# Minibinder designs against a bacterial four helix bundle protein

Target, a four helix bundle protein from bacteria: MQNLRNDLSERLLEFAANTIKLGARLGRTAAGRHVAGQLMRSGTSSGANYEEACGAESRPDFIHKLQIVLKEVKEPLYWLRLIQKASLIHPADQNLSALLQEATELANIVAKSIITARTPR

Starting binder: MRKEVIKAMSEYFKELLDKSGLSVSDKMAIMIEFRWEVKQLTDEEIEEFDKNGFEEWVESLFEELKKALE

All structures and outcomes described here were computed, and none was measured in an experiment.

Design 1. With E37R/K39H, predicted affinity fell below that of the starting binder, which remained the template. Binder Glu37 had formed salt bridges with target Arg59 and Arg121. Arg37 hydrogen-bonded to the target's Thr119 backbone but brought a positive charge near Arg59, while His39 lost Lys39's hydrogen bond to the backbone of target Cys54. The charge reversal was a plausible cause, though the swaps were not separated.

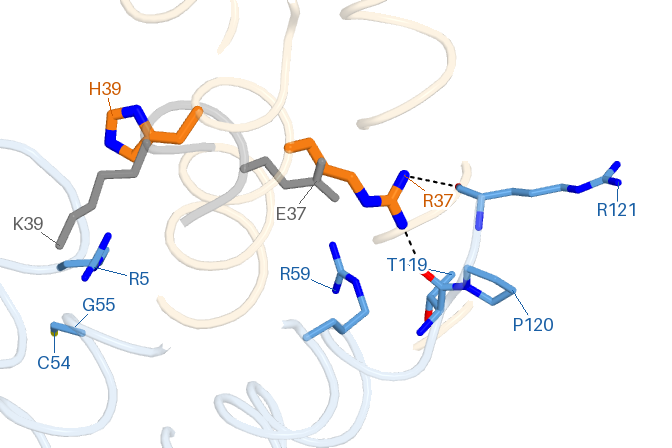
E37R/K39H near target Cys54, Arg59, Thr119 and Arg121, with old side chains gray, new ones orange and target residues blue. The close-ups each come from a single predicted structure, whose polar contacts are dashed; some don't hold up in repeat predictions, and the text doesn't count them.

Design 2. I30M/K39R was likely an improvement, and it became the template. Binder Ile30 had only grazed target Thr116, and Met30 made no lasting contact. Arg39 kept the lysine's hydrogen bond to the backbone of target Cys54, while binder Ala29 lost its backbone hydrogen bond to Thr116. These contacts did not explain the gain.

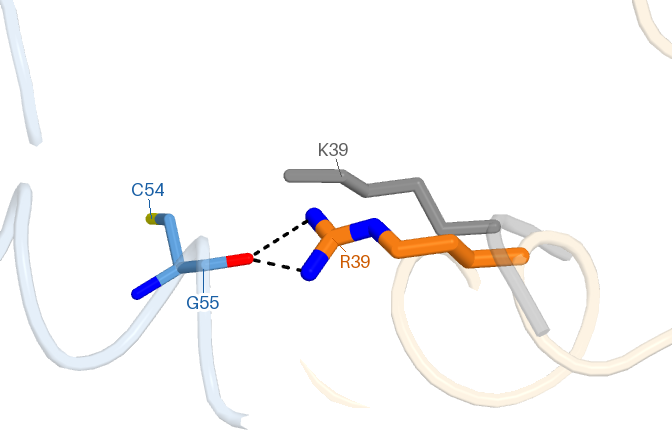
K39R beside target Cys54 and Gly55.

Design 3. Modeling suggested that, upon M28R/L65A, the binder lost much of its affinity, so neither swap was kept. Binder Met28 had rested against target Asp7, Leu8, Arg11 and Ile109, and Leu65 against target Thr116. The variant could not be placed reliably on the target. Putting a charge beside nonpolar residues, shortening the leucine, or both may have undone the packing.

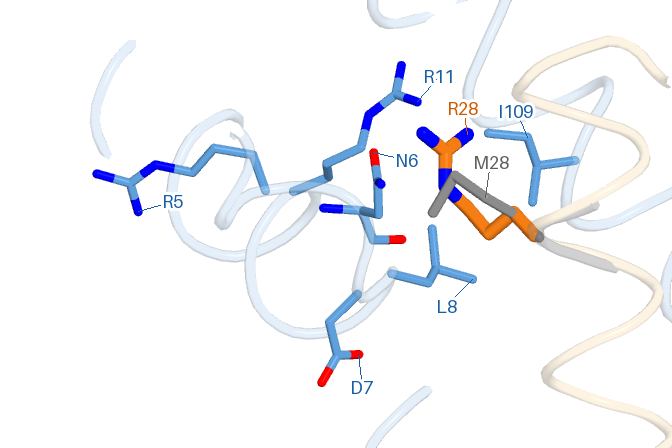
M28R laid onto the template's pose, among target Asp7, Leu8, Arg11 and Ile109.

Design 4. With E33A/E64I, affinity was expected to stay put, and the template was unchanged. Binder Ala33 still touched target Thr116 but gave up the glutamate's salt bridge to Arg59. Ile64, like Glu64, only brushed the target. The bridge seemed dispensable, or else was offset by new contacts such as those of binder Trp57 and Ser60 with target Arg121.

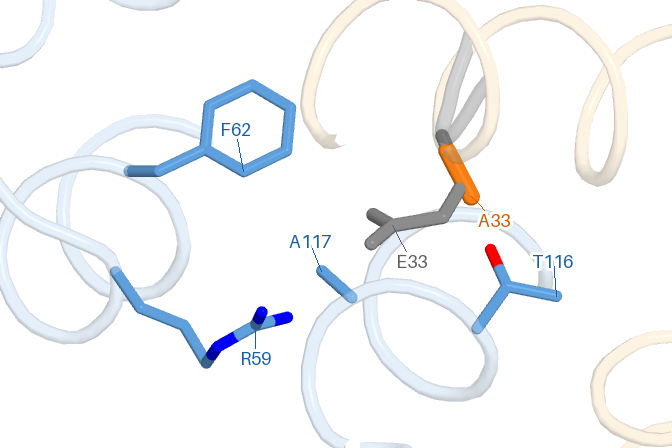
E33A near target Arg59, Phe62 and Thr116.

Design 5. W36K/E64D was likely a major setback and was dropped. Binder Trp36 had lain against target Ala56, Ser58, Arg59 and Phe62, whereas Glu64 hardly reached the target. No dependable binding arrangement emerged. The tryptophan swap was the likelier cause, since lysine lacks a broad ring and would carry a positive charge toward Arg59.

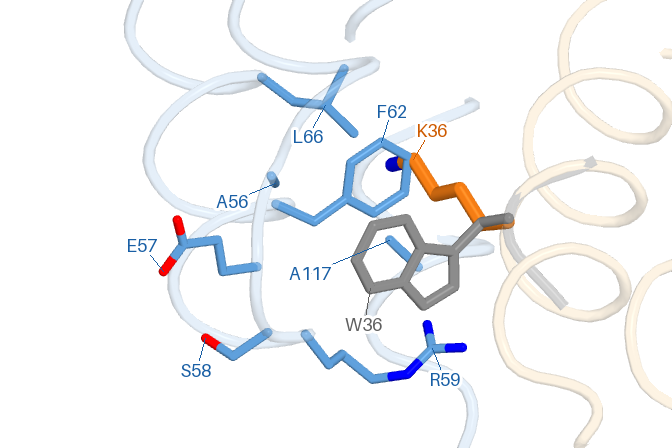
W36K laid onto the template's pose, with target Ala56, Ser58, Arg59 and Phe62.

Design 6. Upon A29M/I32V, modelled affinity dropped sharply, and the template stood. Binder Ala29 had sat against target Lys112 and Ser113, and Ile32 against target Leu8 and Ser113. The variant's position on the target was uncertain. Methionine may have been too long for the alanine's space, or valine too short to replace isoleucine.

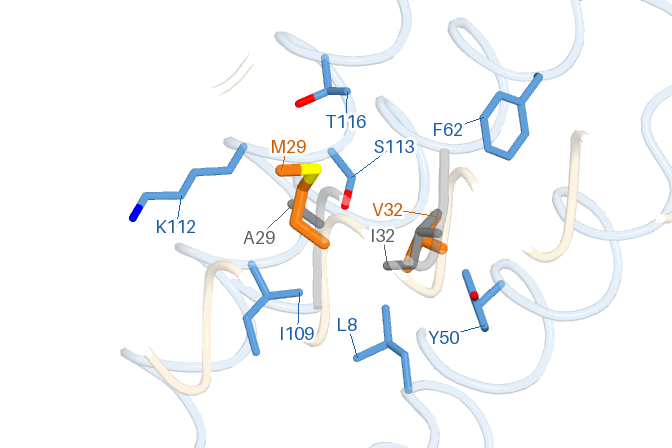
A29M/I32V among target Leu8, Lys112 and Ser113.

Design 7. With A29W/R35N, affinity was predicted to decrease greatly, and the pair was discarded. Again no trustworthy complex was obtained. Binder Arg35 had held no steady contact in the template, so suspicion fell on the bulky Trp29. Together with design 6, this suggested little spare room against target Lys112 and Ser113.

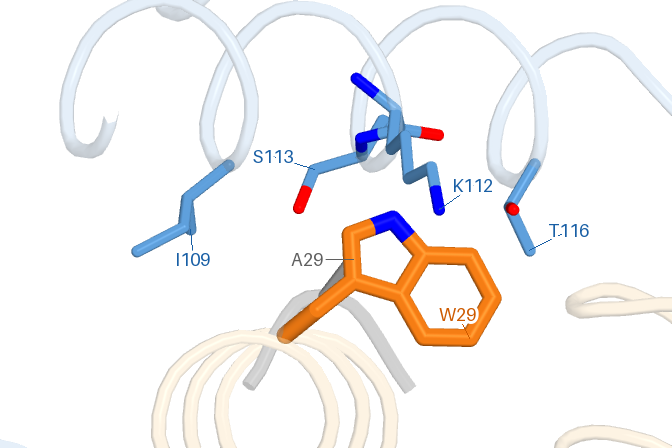
A29W beside target Ile109, Lys112, Ser113 and Thr116.

Design 8. E64M/L69S was likely a large step backward and was not carried forward. Binder Leu69 had packed against target Lys112, Ile115 and Thr116, but Ser69 merely skimmed Thr116. Met64 gained contact with target Arg121, while binder Leu65 left Thr116 and Glu33 lost its salt bridge. A small polar serine probably could not anchor this end of the binder's fourth helix.

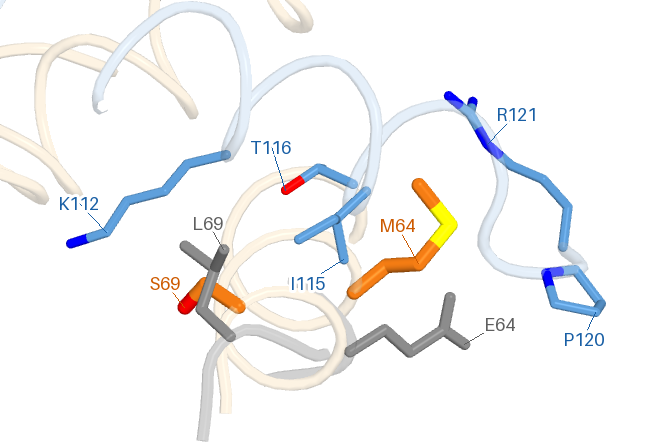
E64M/L69S with target Lys112, Ile115, Thr116 and Arg121.

Design 9. Modeling suggested that M28L/W57D cost the binder affinity, leaving the template in place. Binder Leu28 kept contact with target Ile109 but lost the methionine's reach to Asp7, Leu8 and Arg11. Asp57 lost the tryptophan's faint contact with target Arg121. A long, flexible side chain seemed to suit position 28, although removing Trp57 may also have disturbed the binder's fold.

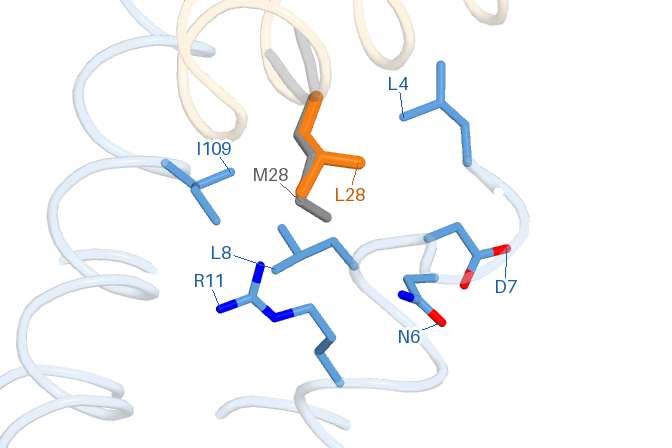
M28L among target Asp7, Leu8, Arg11 and Ile109.

Design 10. With R39S/L61Q, computed affinity stayed about level, and the swaps were not adopted. Binder Ser39 lost the hydrogen bond to target Cys54, and Gln61 held target Arg121 more loosely than leucine had. Binder Trp36 and Gln40 gained hydrogen bonds to the backbone of target Ala56, which may have compensated.

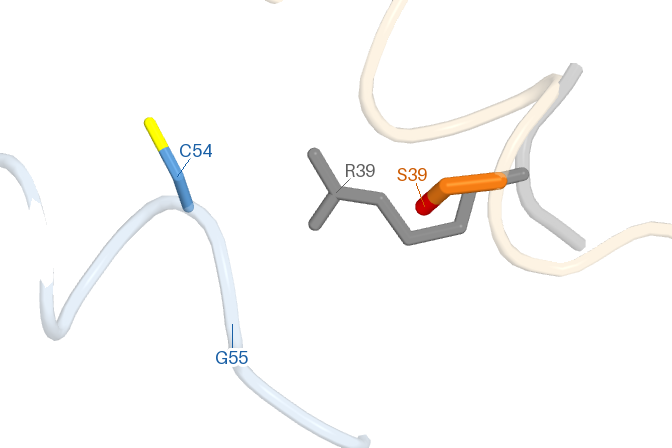
R39S beside target Cys54 and Gly55.

Design 11. E33R/E64I was a predicted improvement and became the new template. Binder Arg33 hydrogen-bonded to the backbone of target Thr116, Ala117 and Thr119, and Ile64 settled against target Arg121. Arg33 also sat near the like-charged target Arg59, which lost its salt bridges to binder positions 33 and 37. Design 4 differed only in having Ala33, so the gain pointed to the arginine. Backbone carbonyls exposed at the end of a target helix suit a positive hydrogen-bond donor, and this probably outweighed the repulsion.

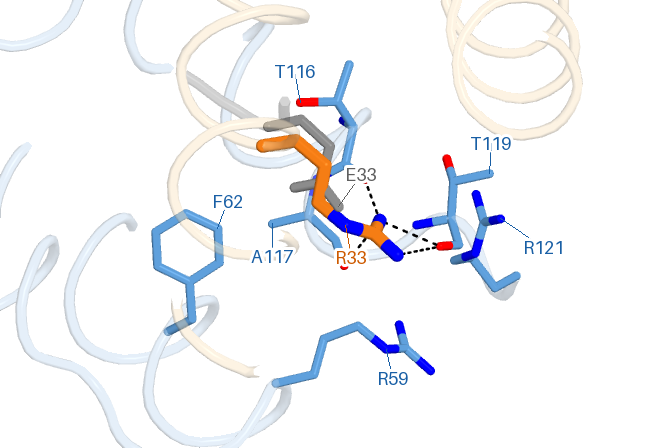
E33R with target Arg59, Thr116, Ala117 and Thr119.

Design 12. Upon F34E/W36F, the binder lost a great deal of predicted affinity, and both swaps were rejected. Binder Trp36 had hydrogen-bonded to the backbone of target Ala56 and covered Ser58, Arg59 and Phe62. The variant had no reliable placement. Phenylalanine is smaller and lacks the ring NH, but a charge replacing Phe34, which had no steady target contact, could also have harmed the binder's fold.

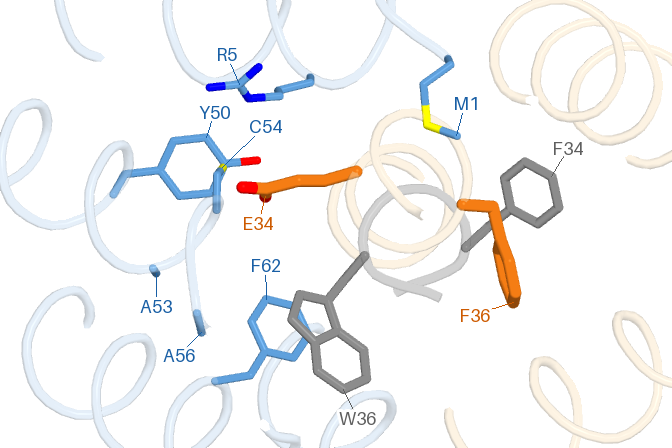
F34E/W36F laid onto the template's pose, near target Tyr50, Ala56 and Phe62.

Design 13. With R35W/V38M, affinity was predicted to change little, so the template was retained. Binder Arg35 had touched target Arg5, whereas Trp35 spread over Met1, Leu4, Arg5, Cys54 and Phe62. Met38 just reached target Met1. The added packing may have been cancelled by lost hydrogen bonds, from binder Arg33 to target Ala117 and from binder Trp36 to target Ala56.

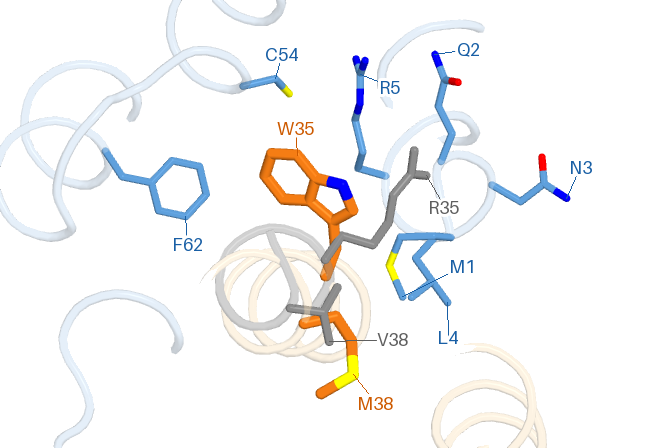
R35W/V38M with target Met1, Leu4, Arg5, Cys54 and Phe62.

Design 14. K27F/R33Y was likely a severe setback and was set aside. Binder Phe27 reached target Leu4, where the lysine had made no steady contact. Tyr33 lay against target Arg59, Phe62, Thr116 and Ala117 but made none of the arginine's backbone hydrogen bonds, and binder Ser25 lost contacts with target Asn108 and Lys112. Aromatic packing apparently could not replace those interactions.

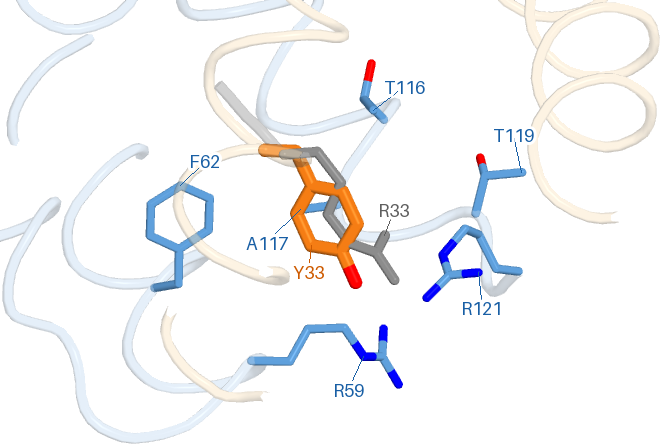
R33Y near target Arg59, Phe62, Thr116 and Ala117.

Design 15. Modeling suggested a steep loss of affinity upon K14Y/W36N, and the template stayed. Binder Asn36 kept none of the tryptophan's contacts, and Tyr14 lost the lysine's slight touch on target Met1. The binder also shifted on the target. As in designs 5 and 12, losing Trp36 was the likeliest cause, though it was never swapped alone.

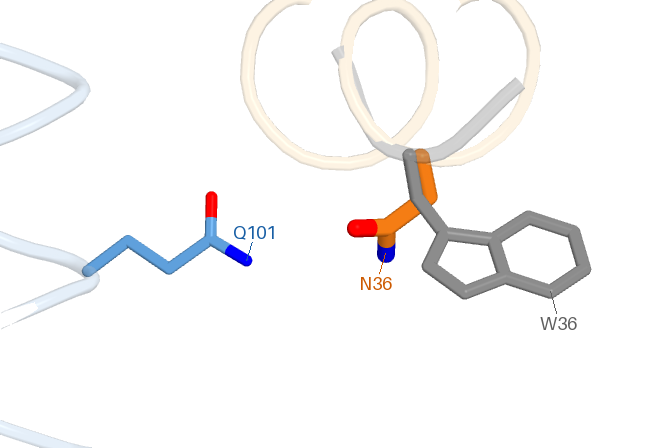
W36N with target Gln101, the old binder laid onto the new pose.

Design 16. With S10T/R35Q, expected affinity held roughly steady, and neither swap was taken up. Binder position 10 had no lasting target contact before or after. Gln35 lost the arginine's contact with target Arg5, and binder Ile64 slipped off target Arg121, which suggested that neither contact contributed much.

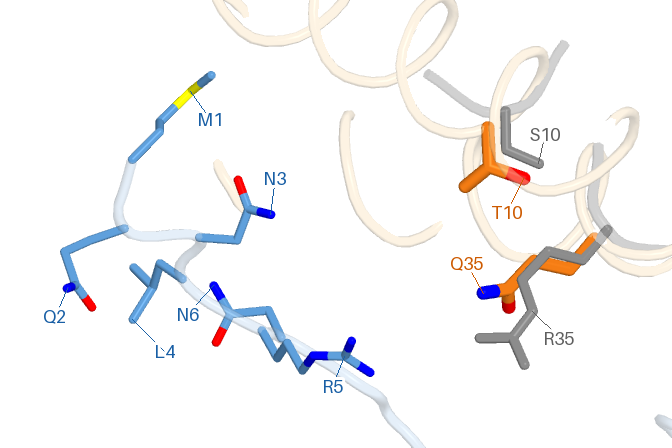
S10T/R35Q near target Met1 through Asn6.

Design 17. S10L/K14Q was likely a wash, and the template did not change. Binder Leu10, like the serine, made no steady target contact. Gln14 traded the lysine's light touch on target Met1 for packing and a hydrogen bond with Asn3. Such a bond at the interface rim probably gained little over bonding to water.

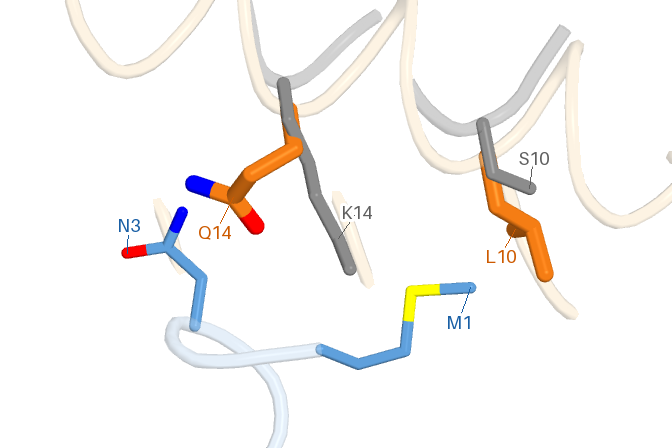
S10L/K14Q with target Met1 and Asn3.

The best design overall was design 11, which carried I30M/E33R/K39R/E64I and was predicted to be far better than the starting binder.

Final binder: MRKEVIKAMSEYFKELLDKSGLSVSDKMAMMIRFRWEVRQLTDEEIEEFDKNGFEEWVESLFEILKKALE

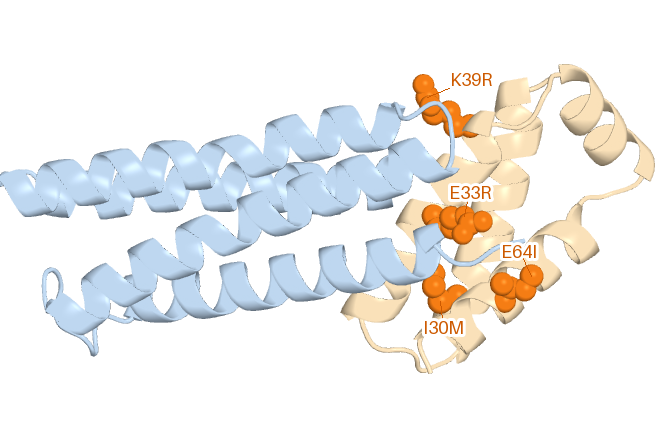
The final complex, with the target pale blue, the binder pale orange and the side chains of I30M/E33R/K39R/E64I as orange spheres.

The predictions favored an interface carried by the binder's second helix and supported by its fourth, although paired swaps left most single-residue roles inferred. On the second helix, they favored tryptophan at 36 against target Ser58, Arg59 and Phe62, and arginine at 33 to bond with the backbone of target Thr116, Ala117 and Thr119. They also favored flexible Met28 and nonpolar Ile32 around target Leu8, and a small Ala29 against target Lys112 and Ser113. On the fourth helix, leucines at 65 and 69 suited the surface around target Thr116. Binder Ser25 and Asp26 made polar contacts with target Lys112 but were never varied.

Binder positions 10, 35, 39 and 64 tolerated several side chains, and extra contacts with the target's N-terminus brought no net predicted gain. The models argued against replacing Trp36 or Met28, enlarging Ala29, placing tyrosine at 33, reversing the charge of Glu37, or shortening Leu65 or Leu69.